The target was a GLPGLI family protein from Elizabethkingia. Its binding site combined loops with the edges of nearby strands, offering hydrophobic side chains, exposed backbone and several lysines. The binder was a nanobody of 113 residues. All structures and outcomes here were computed rather than measured, so every effect on binding is a prediction.

Target sequence: MKIIYEMKMGNISENKDTSIYYYDLIFDKNSSIYADSNAKAYYDYIAKERGNYRLLMRSPKGKGSAYKENGKLIVSQPIGRDMYSYDEPALKWVIINEKKKKIGDYDCILAKTSTDTGIIFYAWFTPKIPIPEGPFRFKGLAGVILEVYNEINTIHISAIEIRKSNAGIYPLQYPKVYHVSKKDFLDKRKTFIANPKVEAPLDFIIKETDSGFESKKTVHKSINPNYLLD

Starting nanobody: QVQLQESGGGLVQPGGSLRLSCAASGTIFGFFSMGWYRQAPGKERELVASISGSGYEAYAESVEGRFTISRDNVKNTLYLQMNSLKPEDTAMYYCRDYESDSWGQGTQVTVSS

Co-folded model of the target and the binder:
Amino acid sequence: MKIIYEMKMGNISENKDTSIYYYDLIFDKNSSIYADSNAKAYYDYIAKERGNYRLLMRSPKGKGSAYKENGKLIVSQPIGRDMYSYDEPALKWVIINEKKKKIGDYDCILAKTSTDTGIIFYAWFTPKIPIPEGPFRFKGLAGVILEVYNEINTIHISAIEIRKSNAGIYPLQYPKVYHVSKKDFLDKRKTFIANPKVEAPLDFIIKETDSGFESKKTVHKSINPNYLLD
Amino acid sequence: QVQLQESGGGLVQPGGSLRLSCAASGTIFGFFSMGWYRQAPGKERELVASISGSGYEAYAESVEGRFTISRDNVKNTLYLQMNSLKPEDTAMYYCRDYESDSWGQGTQVTVSS
Repeated sequence: MKIIYEMKMGNISENKDTSIYYYDLIFDKNSSIYADSNAKAYYDYIAKERGNYRLLMRSPKGKGSAYKENGKLIVSQPIGRDMYSYDEPALKWVIINEKKKKIGDYDCILAKTSTDTGIIFYAWFTPKIPIPEGPFRFKGLAGVILEVYNEINTIHISAIEIRKSNAGIYPLQYPKVYHVSKKDFLDKRKTFIANPKVEAPLDFIIKETDSGFESKKTVHKSINPNYLLD
Repeated sequence: QVQLQESGGGLVQPGGSLRLSCAASGTIFGFFSMGWYRQAPGKERELVASISGSGYEAYAESVEGRFTISRDNVKNTLYLQMNSLKPEDTAMYYCRDYESDSWGQGTQVTVSS
């Protein structure tokens, strides 16, 4: 089964300064892969070319992924140029019975969780698809999560399409992955955000001038949107 | 089809404990999601606790820390351990199998001094 999620980030209430991302969740009863809608094809292409590729495919907006097999969730996220993976502990959910919602044809139940970093998220899940799946790390309810948002609604993930799929379920084929603890990942990412020039990928801007060409180092300014979901 | 039978309800004093059981029959194995619901007189049926096919548990805020859902996949039995019971927990308790959308007949829990 496949769900396409739309993730909005920023000032969603006023529809200002909003970034939009699209993710595919491909899952069955035992396993899932969650990634940017273009990421699977992109990383399969890179793996096939064995590092001799020219970028004939546009790189995905988000490079991270979440792979689940038999209840074990492994998250992969970039810091600068490097890809890290870690075991993602399960979220603890509290069911909220005071509110009801129907999303498409699905009756949904509200649940609340607090993440490792203390951020409160709300999720609407449907028991009509009784598989404990959802976007990124938001999983483990007795049904599929169709909507997730943080308490202040600056991050909002919505299912926009649900369909049958026979696509393969396997981890994204990153060229190199550093396997670490979640704690070490969060510490390293915190250091990177505080000082991005030390660990950021370096780009070069080549500029024509009256006397020839100049090259200038720049720091790649990118935010992995999934880092805000821990 | 799946058939569900609850047991273990009864009358208990405030602060007491009960353990509910839900025996499942049919072609059910330990990869299905299940839940416990309750319905007090004059109220709608509400989800009390759920367990996913992978074993993840979720609880209503009103029972968090007092109730524990569990499942024995060998016996195909769902349990609800209810501790520190309050008069507000008085209700008919139902188990549900989400895949078959089957309900049990219910077991009455009454918490009264």

Numbering runs sequentially along each chain and follows no antibody scheme.

At the start, the nanobody's framework and CDR2 lay along the target stretch from Lys92 to Lys100. Binder Leu47 and Ala58 packed against target Ile95, and binder Tyr59 and Glu61 hydrogen-bonded to it, backbone to backbone. Elsewhere, binder Ser33, Ser52 and Tyr98 met a patch formed by target Pro127, Pro130, Pro132 and Ala142. Each step then tried a mutation on the best design so far.

## Step 1: Y98T

When introduced into the starting binder, Y98T was predicted to impair binding severely. Tyr98, in CDR3, had rested against target Pro127 and Ala142, and with threonine there, no reliable bound arrangement emerged. Aromatic rings stack well against prolines, and a short, partly polar side chain probably could not cover the same surface. Tyrosine stayed.

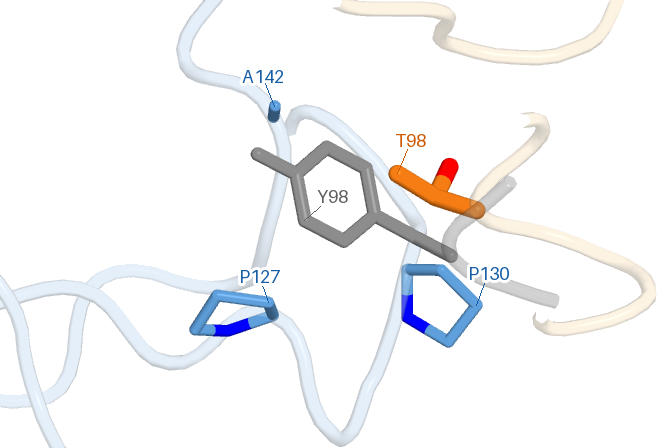
Y98T is shown near target Pro127, Pro130 and Ala142, with the old side chain in gray, the new one in orange and target residues in blue. The close-ups each come from a single predicted structure, whose polar contacts are dashed; the description keeps to bonds found in a majority of the models.

## Step 2: S33N

Carrying S33N, the binder formed a far weaker predicted interaction than the starting design. Ser33, in CDR1, had hydrogen-bonded to the backbone of target Pro130 while sitting against Ala142. The variant could not be placed on the target with confidence. Asparagine also makes hydrogen bonds, but its larger amide may not have fitted so close to the target's backbone. The mutation was dropped.

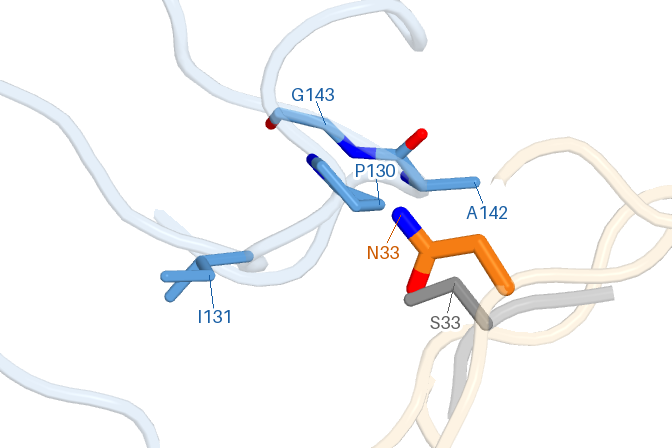
S33N is shown with target Pro130, Ile131, Ala142 and Gly143.

## Step 3: Y98V

The binder bearing Y98V fell far short of the starting design in predicted binding. As with threonine, the modelled complex was too uncertain to show what replaced the tyrosine's contacts with target Pro127 and Ala142. Valine has roughly threonine's shape without its polarity, so hydrophobicity alone seemed insufficient, and the reach or flat face of a ring probably mattered. Tyr98 again remained.

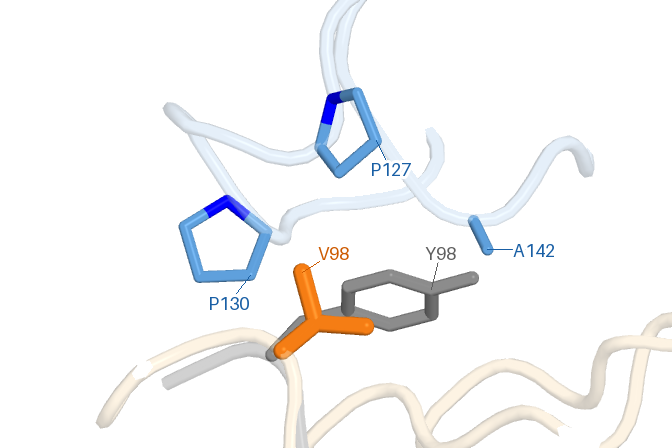
Y98V is shown beside target Pro127, Pro130 and Ala142.

## Step 4: S50K

Introducing S50K sharply weakened predicted binding. Ser50, in CDR2, had only grazed target Ile95 and Ala142, and the lysine variant found no dependable position on the target. A light contact need not mean spare room: a long, charged side chain here would probably be crowded among nonpolar groups that could not make up for the water it lost. The starting design still led.

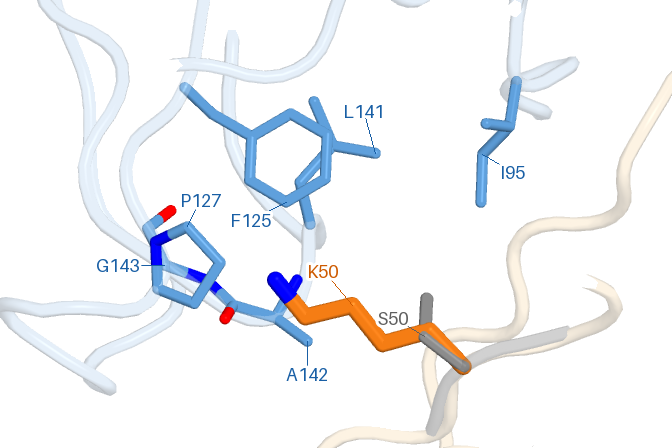
The S50K variant is overlaid on the earlier design's pose, among target Ile95, Phe125, Pro127, Leu141, Ala142 and Gly143.

## Step 5: S54E

With S54E, the binder's computed interaction was far stronger than that of the starting design. Ser54, in CDR2, had merely brushed target Lys68 and Pro132. Glutamate reached further, packing against Lys68, Gly71 and Pro132 and forming a salt bridge with Lys68. It also came near the like charge of target Glu133, but the new pairing and packing apparently outweighed that repulsion. S54E was carried forward.

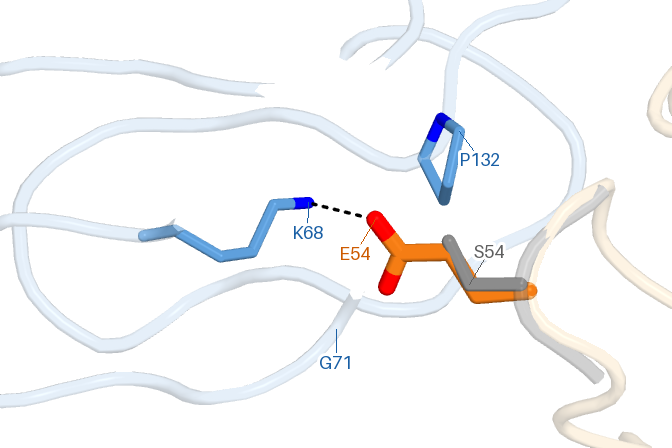
S54E is shown with target Lys68, Gly71 and Pro132.

## Step 6: S33E

The binder bearing S33E was predicted to underperform the best design so far by a wide margin. In that design, binder Ser33 lay against target Ala142, whereas glutamate left the binding arrangement unresolved. This part of the target offered backbone and nonpolar side chains, poor company for a carboxylate. Since neutral asparagine had also fared badly, size was the likeliest shared cause. Serine was retained.

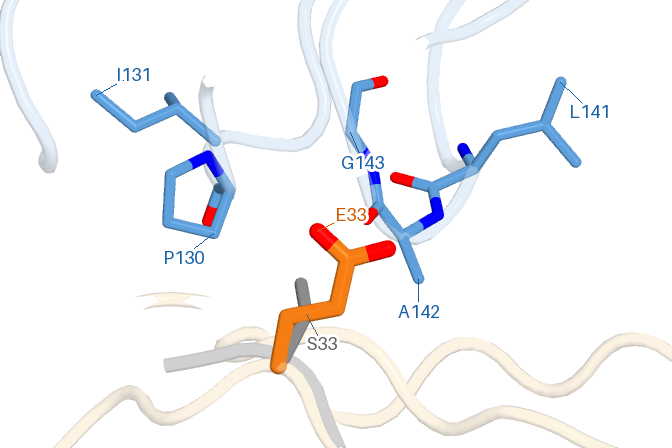
The S33E variant is superimposed on the earlier design's pose, near target Pro130, Ile131, Leu141, Ala142 and Gly143.

## Step 7: Y98F

When introduced into this binder, Y98F improved predicted binding. The tyrosine had by now been packing against target Pro127, Pro130 and Ala142, and phenylalanine touched the same residues, so the contacts alone did not explain the gain. One plausible reading was that the ring did the useful work, while the hydroxyl was a burden on a nonpolar patch. That would also fit the losses with threonine and valine, which both lack a ring. Y98F joined S54E in the best design so far.

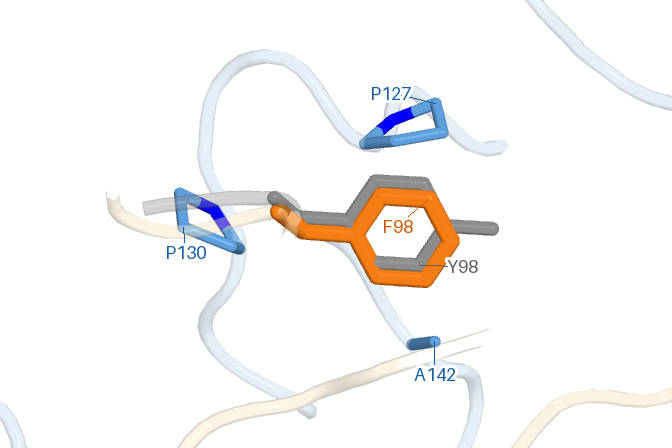
Y98F is shown against target Pro127, Pro130 and Ala142.

## Step 8: Y59W

Carrying Y59W, the binder made a much weaker modelled interaction than the best design so far. Tyr59, in CDR2, had bonded through its backbone to the backbone of target Ile95, and tryptophan preserved that hydrogen bond. The contacts therefore left the loss unexplained, although the bulkier ring may have been awkward to accommodate within the nanobody itself. The mutation was discarded.

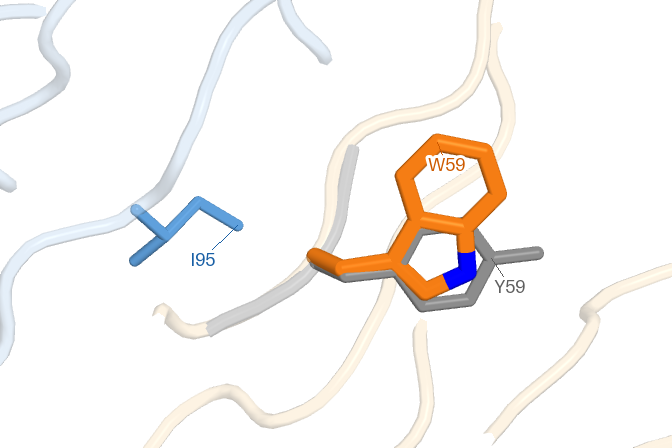
Y59W is shown next to target Ile95.

## Step 9: Y59V

The binder bearing Y59V performed about like the best design so far in predicted binding. The backbone hydrogen bond to target Ile95 again survived. Elsewhere, binder Glu64 gained a contact with target Val94, while binder Glu99 lost one with target Pro130. Position 59 seemed to contribute mainly through its backbone, tolerating a smaller side chain but not the larger tryptophan. With no clear gain, Tyr59 stayed.

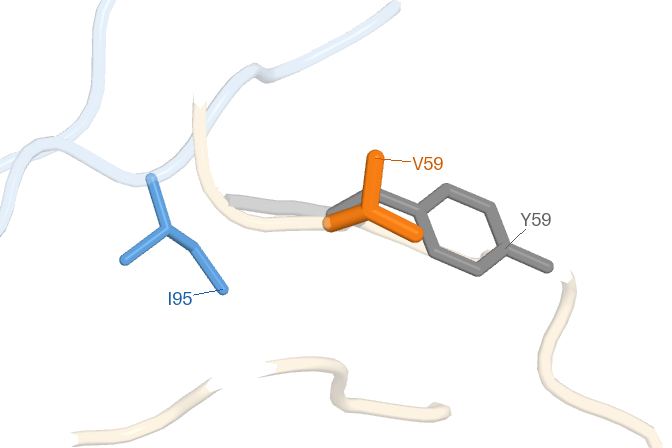
Y59V is shown alongside target Ile95.

## Step 10: R96L

Introducing R96L had essentially no effect on predicted binding. Arg96, at the base of CDR3, had sat near target Lys128, bringing positive charges together. Leucine removed that pairing but made no lasting contact with the target. The repulsion may have been mild to begin with, as it often is where water can screen the charges. The mutation was not kept.

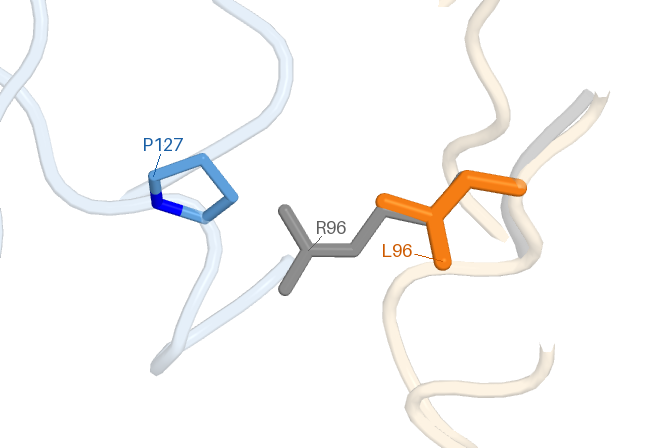
R96L is shown near target Pro127.

## Step 11: S52I

With S52I, the computed interaction was far weaker than that of the best design so far. Ser52, in CDR2, had packed against target Pro132, and isoleucine added a contact with Ala142. Its neighbours, however, lost ground. Binder Ser33 gave up both its hydrogen bond to the Pro130 backbone and its contact with Ala142, and binder Glu54 lost its salt bridge with target Lys68. The branched side chain probably acted as a wedge, gaining a little packing while displacing better interactions. Ser52 remained.

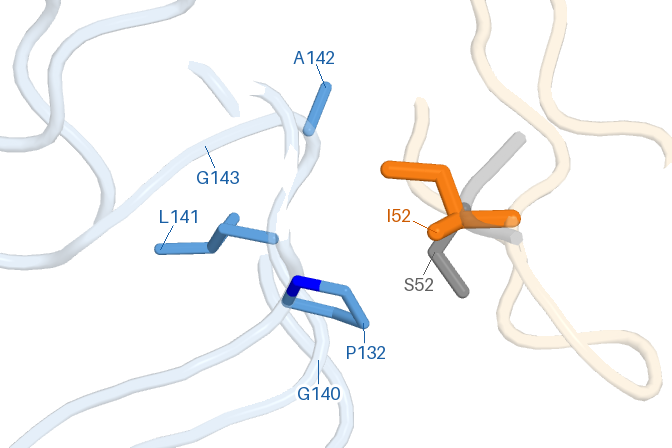
S52I is shown with target Pro132, Gly140, Leu141, Ala142 and Gly143.

## Step 12: A58L

The binder bearing A58L ranked far below the best design so far in predicted binding. Ala58, in CDR2, had nestled against target Trp93 and Ile95, and the leucine variant yielded no trustworthy complex. Leucine suits such neighbours chemically, but alanine's methyl group may already have filled the space. Extra bulk could also have pried apart the adjacent backbone pairing. Alanine was kept.

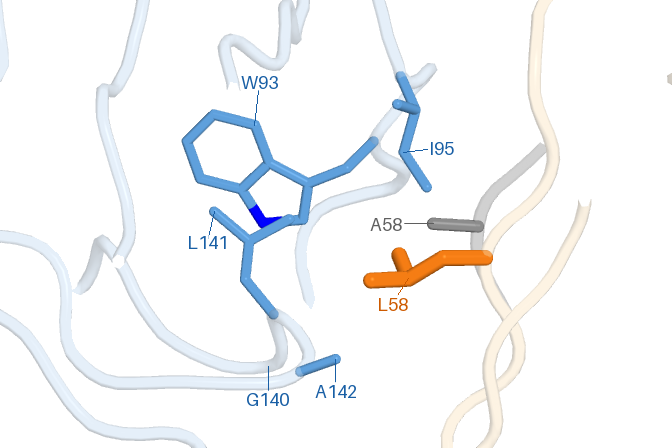
A58L is shown among target Trp93, Ile95, Gly140, Leu141 and Ala142.

## Step 13: E99Y

When introduced into this binder, E99Y left predicted binding about the same. Glu99, in CDR3, had been touching target Pro130, and tyrosine did likewise, while binder Ser33 gained a hydrogen bond to the backbone of target Ala142. Neither the ring nor that new bond brought a net benefit, suggesting that this position was less demanding than neighbouring position 98. Glu99 stayed in place.

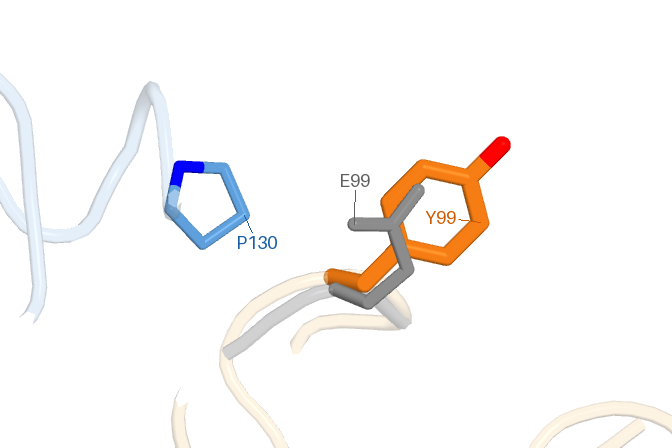
E99Y is shown beside target Pro130.

## Step 14: S50D

Carrying S50D, the binder formed a far weaker predicted interaction than the best design so far. Where binder Ser50 had lightly touched target Ile95 and Ala142, aspartate pressed against Ala142 and found no positive partner on the target. Side chains of both charges had now fared badly here, consistent with a tight, largely nonpolar spot that suited something small and neutral. The mutation was set aside.

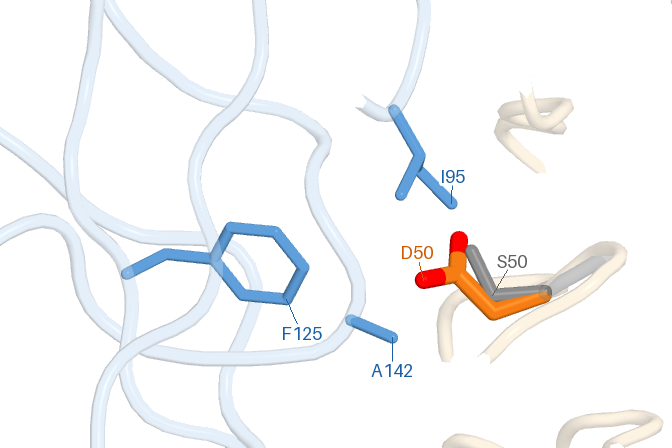
S50D is shown with target Ile95, Phe125 and Ala142.

## Step 15: Y56G

The binder bearing Y56G was predicted to outperform the best design so far. Tyr56, in CDR2, had originally hydrogen-bonded to the backbone of target Gly71 and packed against Ala90 and Gly140, but by this stage it touched only Ala90. Glycine made just a glancing contact with Gly140, while binder Ser33 gained packing against target Pro130. Removing a bulky, lightly engaged ring, or freeing the backbone, may have let the binder settle more closely, though the contacts did not establish this. Y56G was carried forward.

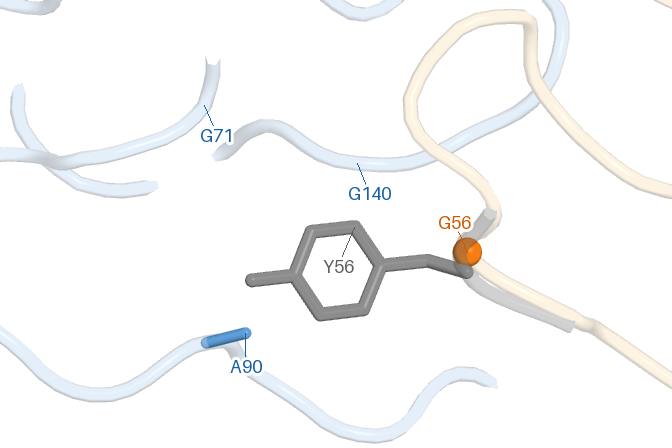
Y56G is shown near target Gly71, Ala90 and Gly140.

## The resulting design

The best design overall combined S54E, Y56G and Y98F. Its predicted binding was far better than that of the starting nanobody, and its interface was modelled with confidence.

Final sequence: QVQLQESGGGLVQPGGSLRLSCAASGTIFGFFSMGWYRQAPGKERELVASISGEGGEAYAESVEGRFTISRDNVKNTLYLQMNSLKPEDTAMYYCRDFESDSWGQGTQVTVSS

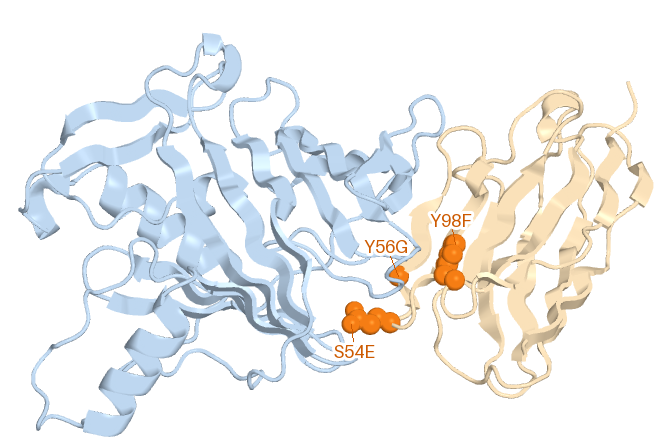
The whole final complex is shown with the target in pale blue, the binder in pale orange and the side chains that differ from the start as orange spheres.

## What the target wanted

The predictions favored a binder that lay close along target Ile95, with binder Leu47 and Ala58 packing against it and positions 59 and 61 pairing with its backbone. On the patch of target Pro127, Pro130 and Ala142, they favored an aromatic ring at binder position 98, with phenylalanine ahead of tyrosine. They also favored glutamate at binder position 54, within reach of target Lys68. Binder Glu44, Glu99 and Asp101 formed further salt bridges in the final model, with target Lys100, Lys29 and Lys128 respectively, although position 99 accepted tyrosine about as well.

Around these anchors, the predictions favored small side chains on the binder: serine at 33, 50 and 52, alanine at 58 and glycine at 56. They argued against added bulk at 33, 52 and 58, charged side chains at 50, tryptophan at 59, and short branched replacements for the ring at 98.